# Designing a minibinder for a WYL domain-containing protein

The target is a WYL domain-containing protein from unclassified Nitrospirota.

Target sequence: MNQRILVSIAYIACRLIAGKKITSLYDTAEAMEIDVKQILDAEFIREFDETHKAGHTKGRMYEYKTSTGHPIEIFIDKRNFILHIKDSAAYFIGNVHKNNICFYNHKEASHFNYEIKAWSGESDKTTAPRFAPALSPNAGLF

Starting binder sequence: MSKKELKKTVKKLDKLLEKIEKAIDKKDFEKAEELIEEYNEILFDALNKAIKDKEANKLLEKFVLKLIYYIKKLEKAQQ

Predicted starting complex, target first:
Amino acid sequence: MNQRILVSIAYIACRLIAGKKITSLYDTAEAMEIDVKQILDAEFIREFDETHKAGHTKGRMYEYKTSTGHPIEIFIDKRNFILHIKDSAAYFIGNVHKNNICFYNHKEASHFNYEIKAWSGESDKTTAPRFAPALSPNAGLF
Amino acid sequence: MSKKELKKTVKKLDKLLEKIEKAIDKKDFEKAEELIEEYNEILFDALNKAIKDKEANKLLEKFVLKLIYYIKKLEKAQQ
Repeated sequence: MNQRILVSIAYIACRLIAGKKITSLYDTAEAMEIDVKQILDAEFIREFDETHKAGHTKGRMYEYKTSTGHPIEIFIDKRNFILHIKDSAAYFIGNVHKNNICFYNHKEASHFNYEIKAWSGESDKTTAPRFAPALSPNAGLF
Repeated sequence: MSKKELKKTVKKLDKLLEKIEKAIDKKDFEKAEELIEEYNEILFDALNKAIKDKEANKLLEKFVLKLIYYIKKLEKAQQ
């Protein structure tokens, strides 16, 4: 799966569920830190943030595009989400809990886990990033 | 997840889908939302138990797609 698509999913889900504009993630499977702006286009982040504020759907179903232009639908239930990429059979089931964004491709049984390392404040993107507190790795889901 | 537990779960989800359809058809949107919440709890619990169980995941896939379908149907019916 394209890394830009996966990081788009993590960004969108985290923004909708936790309200955090993530700037840094740690990919636990690949043991690497990800700079979100390096993977996601700055224009995508700006447009997503403007679209999210304005609201585009009623209820718990949301429609967006990834940074690669793929149309998606995301359903939010508390900390859980189901994300469907509309022009394919791909869907993801995931959870945003504490400082972890976990999801998997249900059809292919591929599993992805990102730890939130930093995010910007909601008031100003020039504010120093806030760092996630240290967490137990045993989140109890996925 | 045992095959017996999975079969019980599938029967519960199927029954809930019938109830959700009927509630939307009757325009009882509050009841449809309550039924979808019950469906979600059962479905997400089953998905978590089946996360590494390829056969159970395959069987549960249709219920994930049905959830998306009925959420869209409910939103459209409320327009």

All structures and outcomes here are computed predictions, plausible but not verified by measurement.

## Helix 3 and the loop before it

The first design makes two binder edits, Asn57→Glu and Ile68→Phe, which together likely give a tighter binder than the starting sequence. The start cannot be placed reliably on the target. Now Glu57 hydrogen-bonds to target Tyr104 and rests against it and His106, while Phe68 lies across target Met61, Glu73, Ile74, Phe75, Ile82 and His84. A flat ring plausibly suits this broad surface of strands, though the pairing leaves each edit's share unknown. This design becomes the parent sequence, the base for further edits.

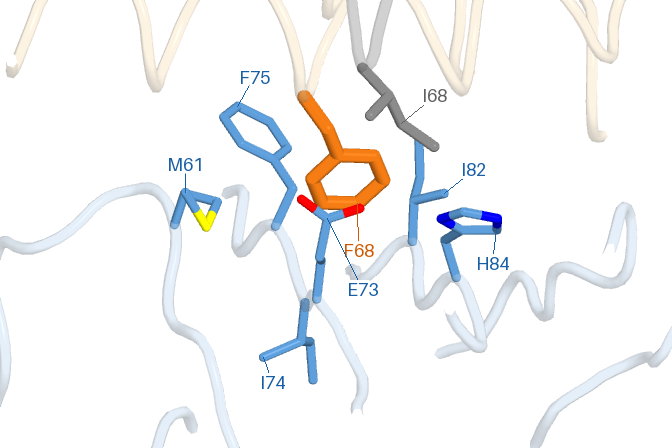
Ile68→Phe, with the old side chain in gray, the new one in orange, and target Met61, Glu73, Ile74, Phe75, Ile82 and His84 in blue. Each close-up shows one of several predicted models, with close polar atoms joined by dashes; the text goes by what most predictions agree on, which may be fewer bonds.

Set against the parent sequence, the design with Glu33→Asp in helix 2 and Ile51→Gln in the loop ranks far higher for predicted binding. Asp33 keeps the salt bridge to target Arg60. Gln51 touches target Ile93 and Tyr104 as isoleucine does, but trades contact with target Phe142 for a hydrogen bond to His111. Binder Glu61 also settles against target His106. The new hydrogen bond may explain the gain, but neither edit is tested alone. Both are carried forward.

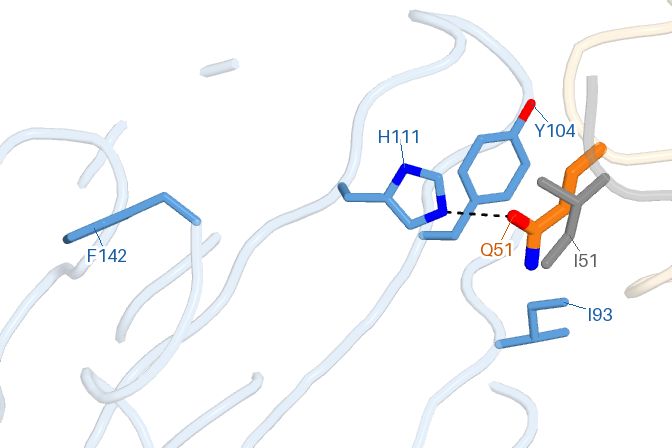
Ile51→Gln with target Ile93, Tyr104, His111 and Phe142.

After Glu57→Asp, the binder is predicted to hold the target much more loosely than the parent sequence does. Asp57 retains the hydrogen bond to target Tyr104 and the contact with His106, but no longer lies against the tyrosine. Binder Leu47, Gln51 and Lys52 also lose their packing against target Tyr91, Ile93 and Tyr104, respectively. With the charge unchanged, the shorter reach is the probable cause, and Glu57 stays.

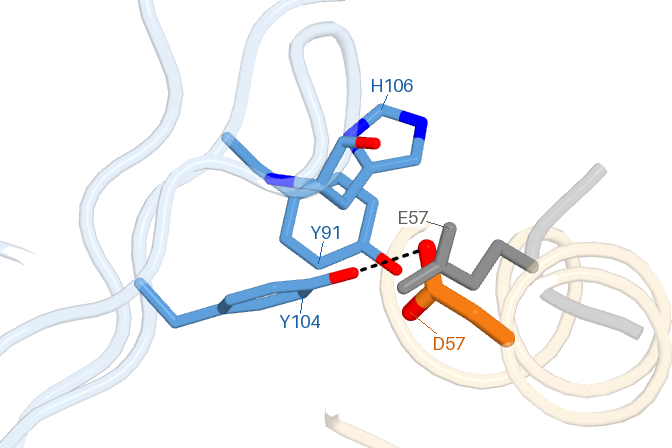
Glu57→Asp beside target Tyr91, Tyr104 and His106.

Glu57→Tyr is expected to leave the binder far less able to bind. The ring touches target Ile93 and His106 but gives up glutamate's hydrogen bond and packing with Tyr104. Binder Leu47, Gln51 and Lys52 lose the same contacts as with aspartate. A bulky ring seems to unsettle this patch, and the edit is dropped.

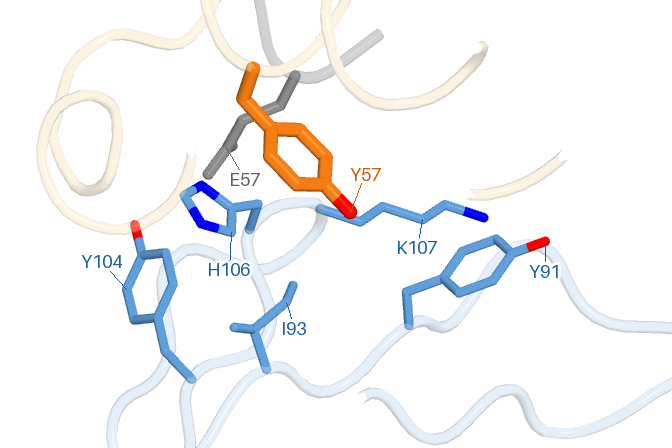
Glu57→Tyr among target Tyr91, Ile93, Tyr104, His106 and Lys107.

With Glu57→Asn, a return to the starting residue, computed binding comes out weaker than for the parent sequence. Like aspartate, Asn57 touches target His106 and hydrogen-bonds to Tyr104 without lying against it. Binder Phe44 gains contact with target Phe75 and Phe81, but binder Leu47 and Gln51 again part from target Tyr91 and Ile93. Both shorter side chains fall behind, suggesting that the hydrogen bond is not enough without glutamate's length. Glu57 is retained.

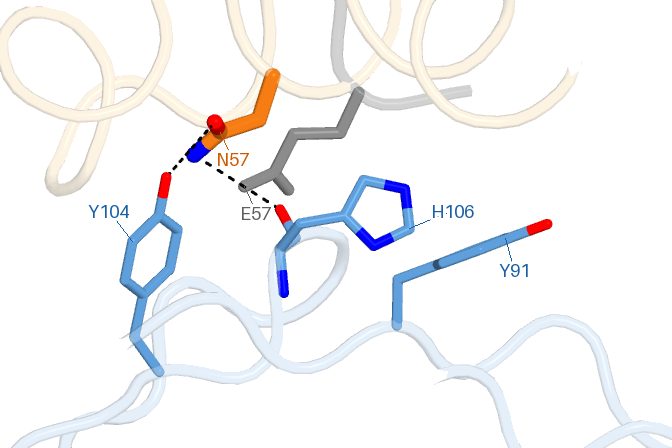
Glu57→Asn with target Tyr91, Tyr104 and His106.

Modelled with the target, the design pairing Gln51→Glu with Leu65→Asp appears to be a much weaker binder. In the parent sequence, Gln51 hydrogen-bonds to target His111 and Leu65 leans on target His84. The edited binder has no dependable placement, so its contacts cannot be read. Burying new negative charge at either site could be costly, and neither edit is kept.

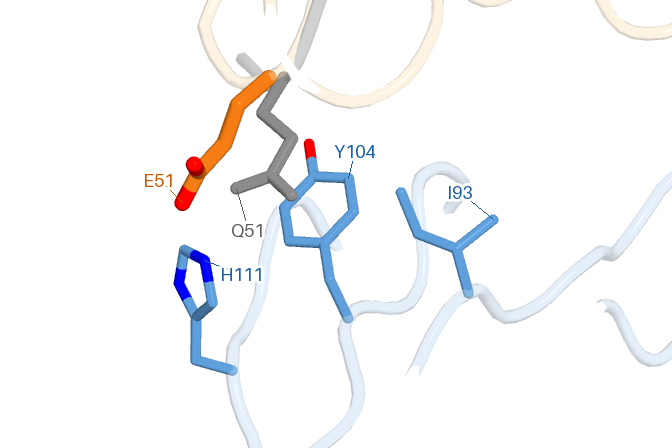
Gln51→Glu, overlaid on the earlier design's pose, with target Ile93, Tyr104 and His111.

Gln51→Asn with Leu74→Phe is predicted to make a far looser binder than the parent sequence. Before the edits, Gln51 reaches target Ile93, Tyr104 and His111, while Leu74 only grazes target Arg60. Afterwards the position of the binder is again uncertain. The shorter amide may fall short of its partners, or the new ring may fit poorly. Both edits are discarded.

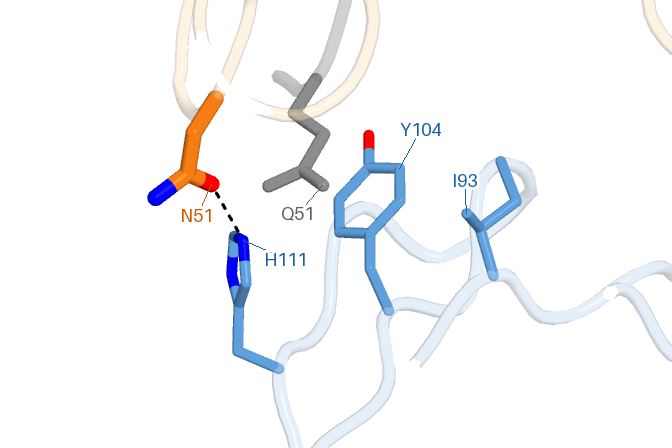
Gln51→Asn near target Ile93, Tyr104 and His111.

## Helix 2 against the target's strands

Compared with the parent sequence, the Asn40→Leu design ranks far lower for predicted binding. Asn40 touches target Phe75 and hydrogen-bonds to Asp77, whereas leucine keeps only the Phe75 contact. Farther away, binder Gln51, Lys52 and Glu57 lose packing against target Ile93, Tyr104 and His106, respectively. Leucine's bulk may disturb how the binder sits, and the edit is not kept.

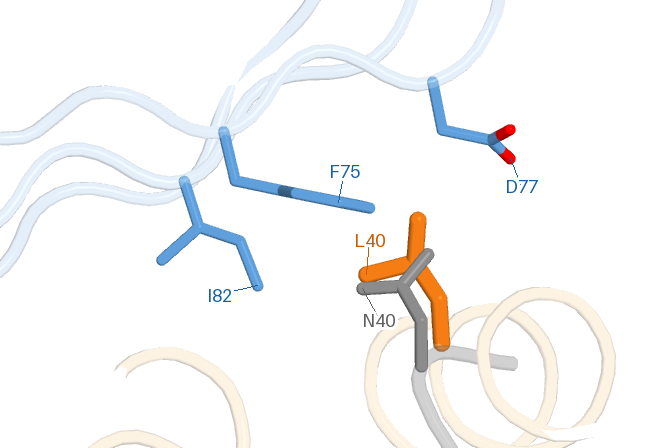
Asn40→Leu with target Phe75, Asp77 and Ile82.

After Leu47→Ala, the modelled binder grips the target far more loosely than the parent sequence does. Leucine spans target Tyr91 and Ile93, but alanine reaches only Ile93. Binder Glu61 also loses its hydrogen bond to target His106, and new contacts, such as binder Leu43 against target Ile82, do not compensate. This site appears to need a sizeable hydrophobic side chain, so Leu47 stays.

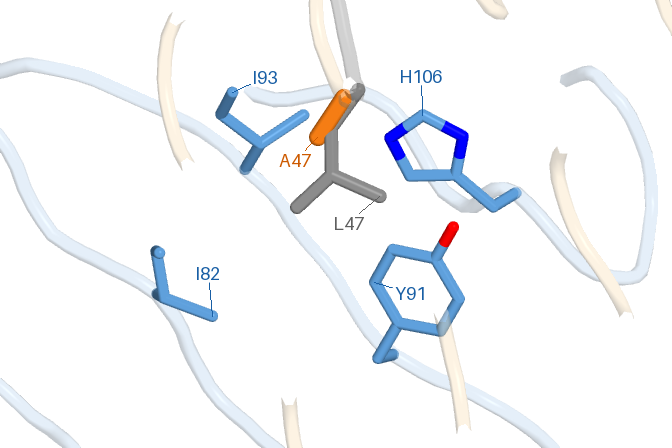
Leu47→Ala facing target Ile82, Tyr91, Ile93 and His106.

Asn40→Ala is expected to leave the binder better able to bind the target. Alanine keeps the contact with target Phe75 and gives up the hydrogen bond to Asp77, while binder Glu37 and Glu41 come close to that like-charged aspartate. These contacts do not explain the gain. Since leucine loses the same hydrogen bond and fares much worse, small size is probably what helps. Ala40 joins the parent sequence.

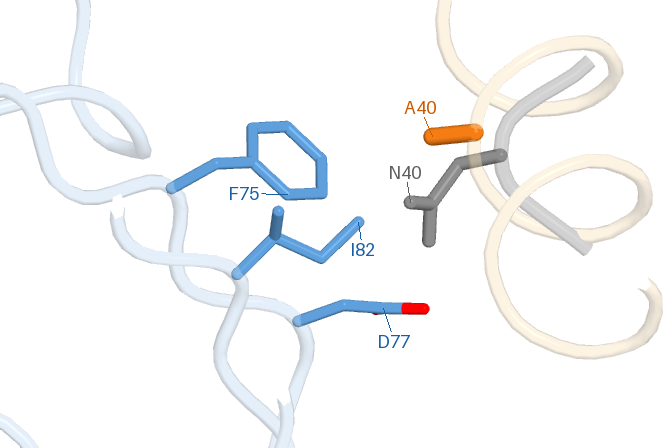
Asn40→Ala with target Phe75, Asp77 and Ile82.

## The surface around target Tyr91

With Glu61→Trp in the binder, predicted binding comes out much weaker than for the parent sequence. Glutamate lies against target Ala89, Tyr91 and His106 and hydrogen-bonds to the histidine. Tryptophan touches target Tyr91, Ile93 and His106 without that bond. The binder shifts, separating its Leu47 from target Tyr91 and its Gln51 from target Ile93 and Tyr104. The large ring may compete for surface that these residues already cover, and it is dropped.

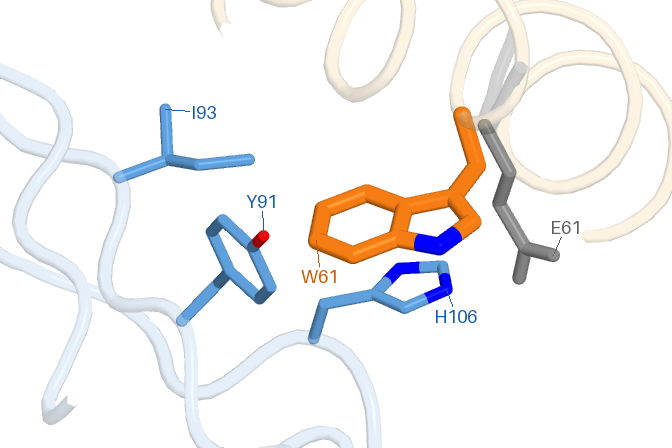
Glu61→Trp with target Tyr91, Ile93 and His106, the old binder overlaid on the new pose.

In the modelled complex, the design with Asp33→Tyr and Leu47→Met seems a weaker binder than the parent sequence. Asp33 has no persistent target contact at this stage, and Tyr33 reaches target Arg60. Met47 adds target Ile82 to leucine's partners, Tyr91 and Ile93, but binder Glu61 loses its hydrogen bond to target His106. That loss or methionine's flexibility could outweigh the added contacts, although the two edits cannot be judged separately. Neither is carried forward.

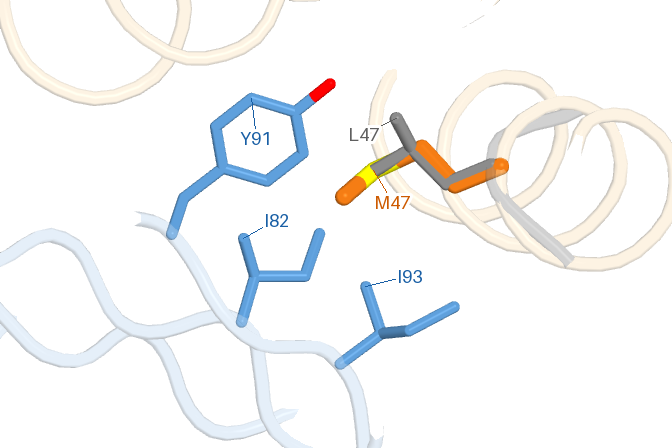
Leu47→Met with target Ile82, Tyr91 and Ile93, the old binder overlaid on the new pose.

## The surface around target Met61 and Asp77

Ile71→Ala, in helix 3, is predicted to make a tighter binder than the parent sequence. Alanine touches target Met61 and Phe75 just as isoleucine does, and binder Ile36 and Leu43 now reach target Phe75 and Ile82, respectively. Trimming this side chain may let helix 2 settle closer to the target. Ala71 enters the parent sequence.

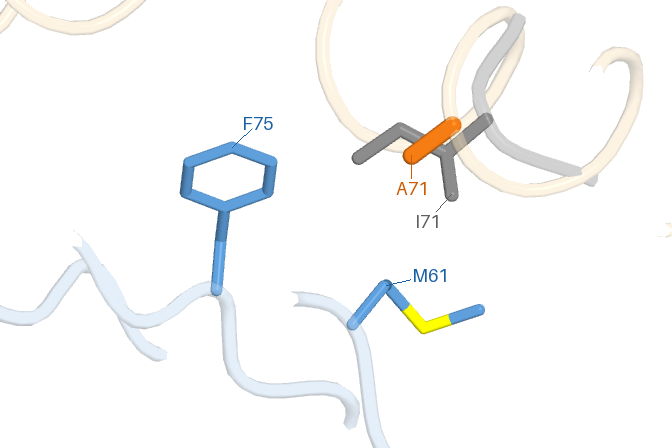
Ile71→Ala against target Met61 and Phe75.

Benchmarked against the parent sequence, the Glu41→Tyr design ranks about equally for predicted binding. Glutamate sits near the negative charge of target Asp77, which tyrosine merely brushes. Any repulsion relieved is apparently minor, and Glu41 stays.

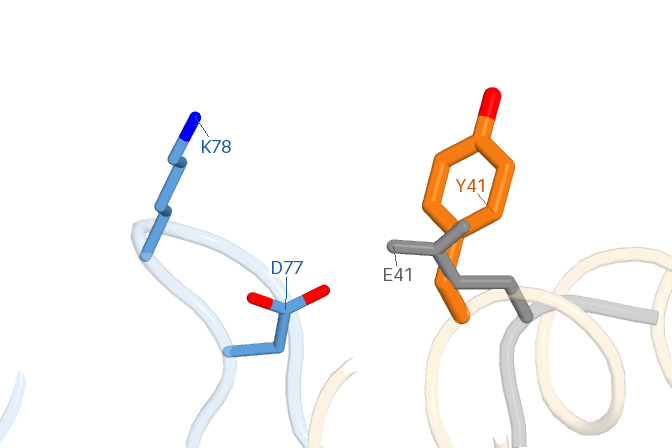
Glu41→Tyr near target Asp77 and Lys78.

After Glu75→Asp, the binder is expected to hold the target about as tightly as the parent sequence does. Either acid makes only glancing contact with target Met61, so length probably matters little here. The edit is not adopted.

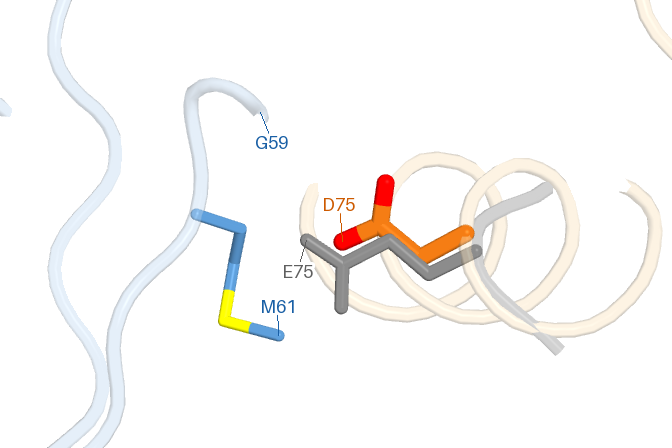
Binder Glu75→Asp near target Gly59 and Met61.

Glu41→Phe is predicted to leave the binder about as able to bind as the parent sequence. It removes the like charge near target Asp77, but the ring finds no lasting partner. As with tyrosine, the position seems to contribute little, and the parent sequence is unchanged.

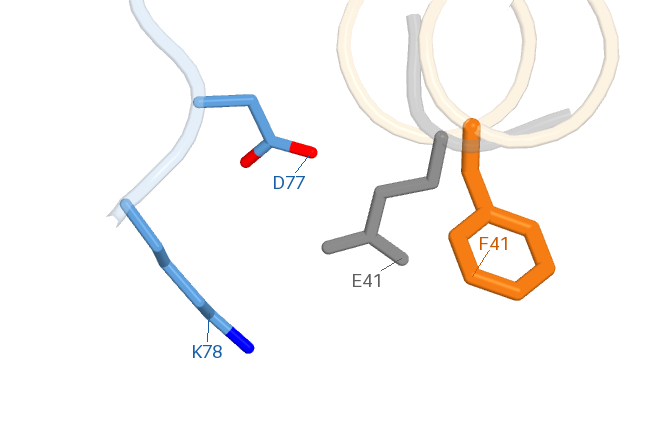
Glu41→Phe near target Asp77 and Lys78.

## The whole interface

The best design carries Glu33→Asp, Asn40→Ala, Ile51→Gln, Asn57→Glu, Ile68→Phe and Ile71→Ala. Its predicted binding is far better than that of the start, and its interface is modelled with confidence.

Final binder sequence: MSKKELKKTVKKLDKLLEKIEKAIDKKDFEKADELIEEYAEILFDALNKAQKDKEAEKLLEKFVLKLFYYAKKLEKAQQ

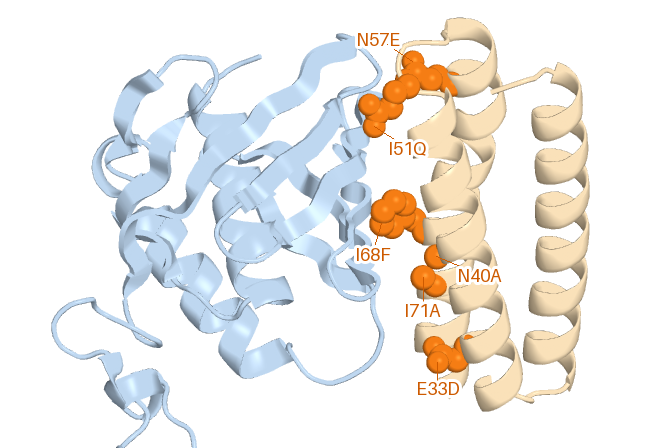
The final complex, with the target in pale blue, the binder in pale orange and side chains that differ from the start as orange spheres.

The predictions favor a binder that covers the target's strands with hydrophobic side chains of well-matched size. Binder Leu47 spans target Tyr91 and Ile93, Phe68 covers the patch around target Phe75 and Ile82, and the unedited Phe44 lies against target Asp77, Asn80, Phe81 and Ile82. At binder positions 40 and 71, both touching target Phe75, alanine is preferred to the larger residues tried.

Around target Tyr104, His106 and His111, the predictions favor polar side chains long enough to pack as well as hydrogen-bond, namely binder Glu57, Glu61 and Gln51. They argue against shortening binder residues 47 or 57 and against large rings at 57 or 61. Replacing Gln51 also looks risky, as do an acid at 65 and a ring at 74, though that evidence comes only from paired edits. Binder positions 41 and 75 tolerate the edits tried but offer no predicted gain.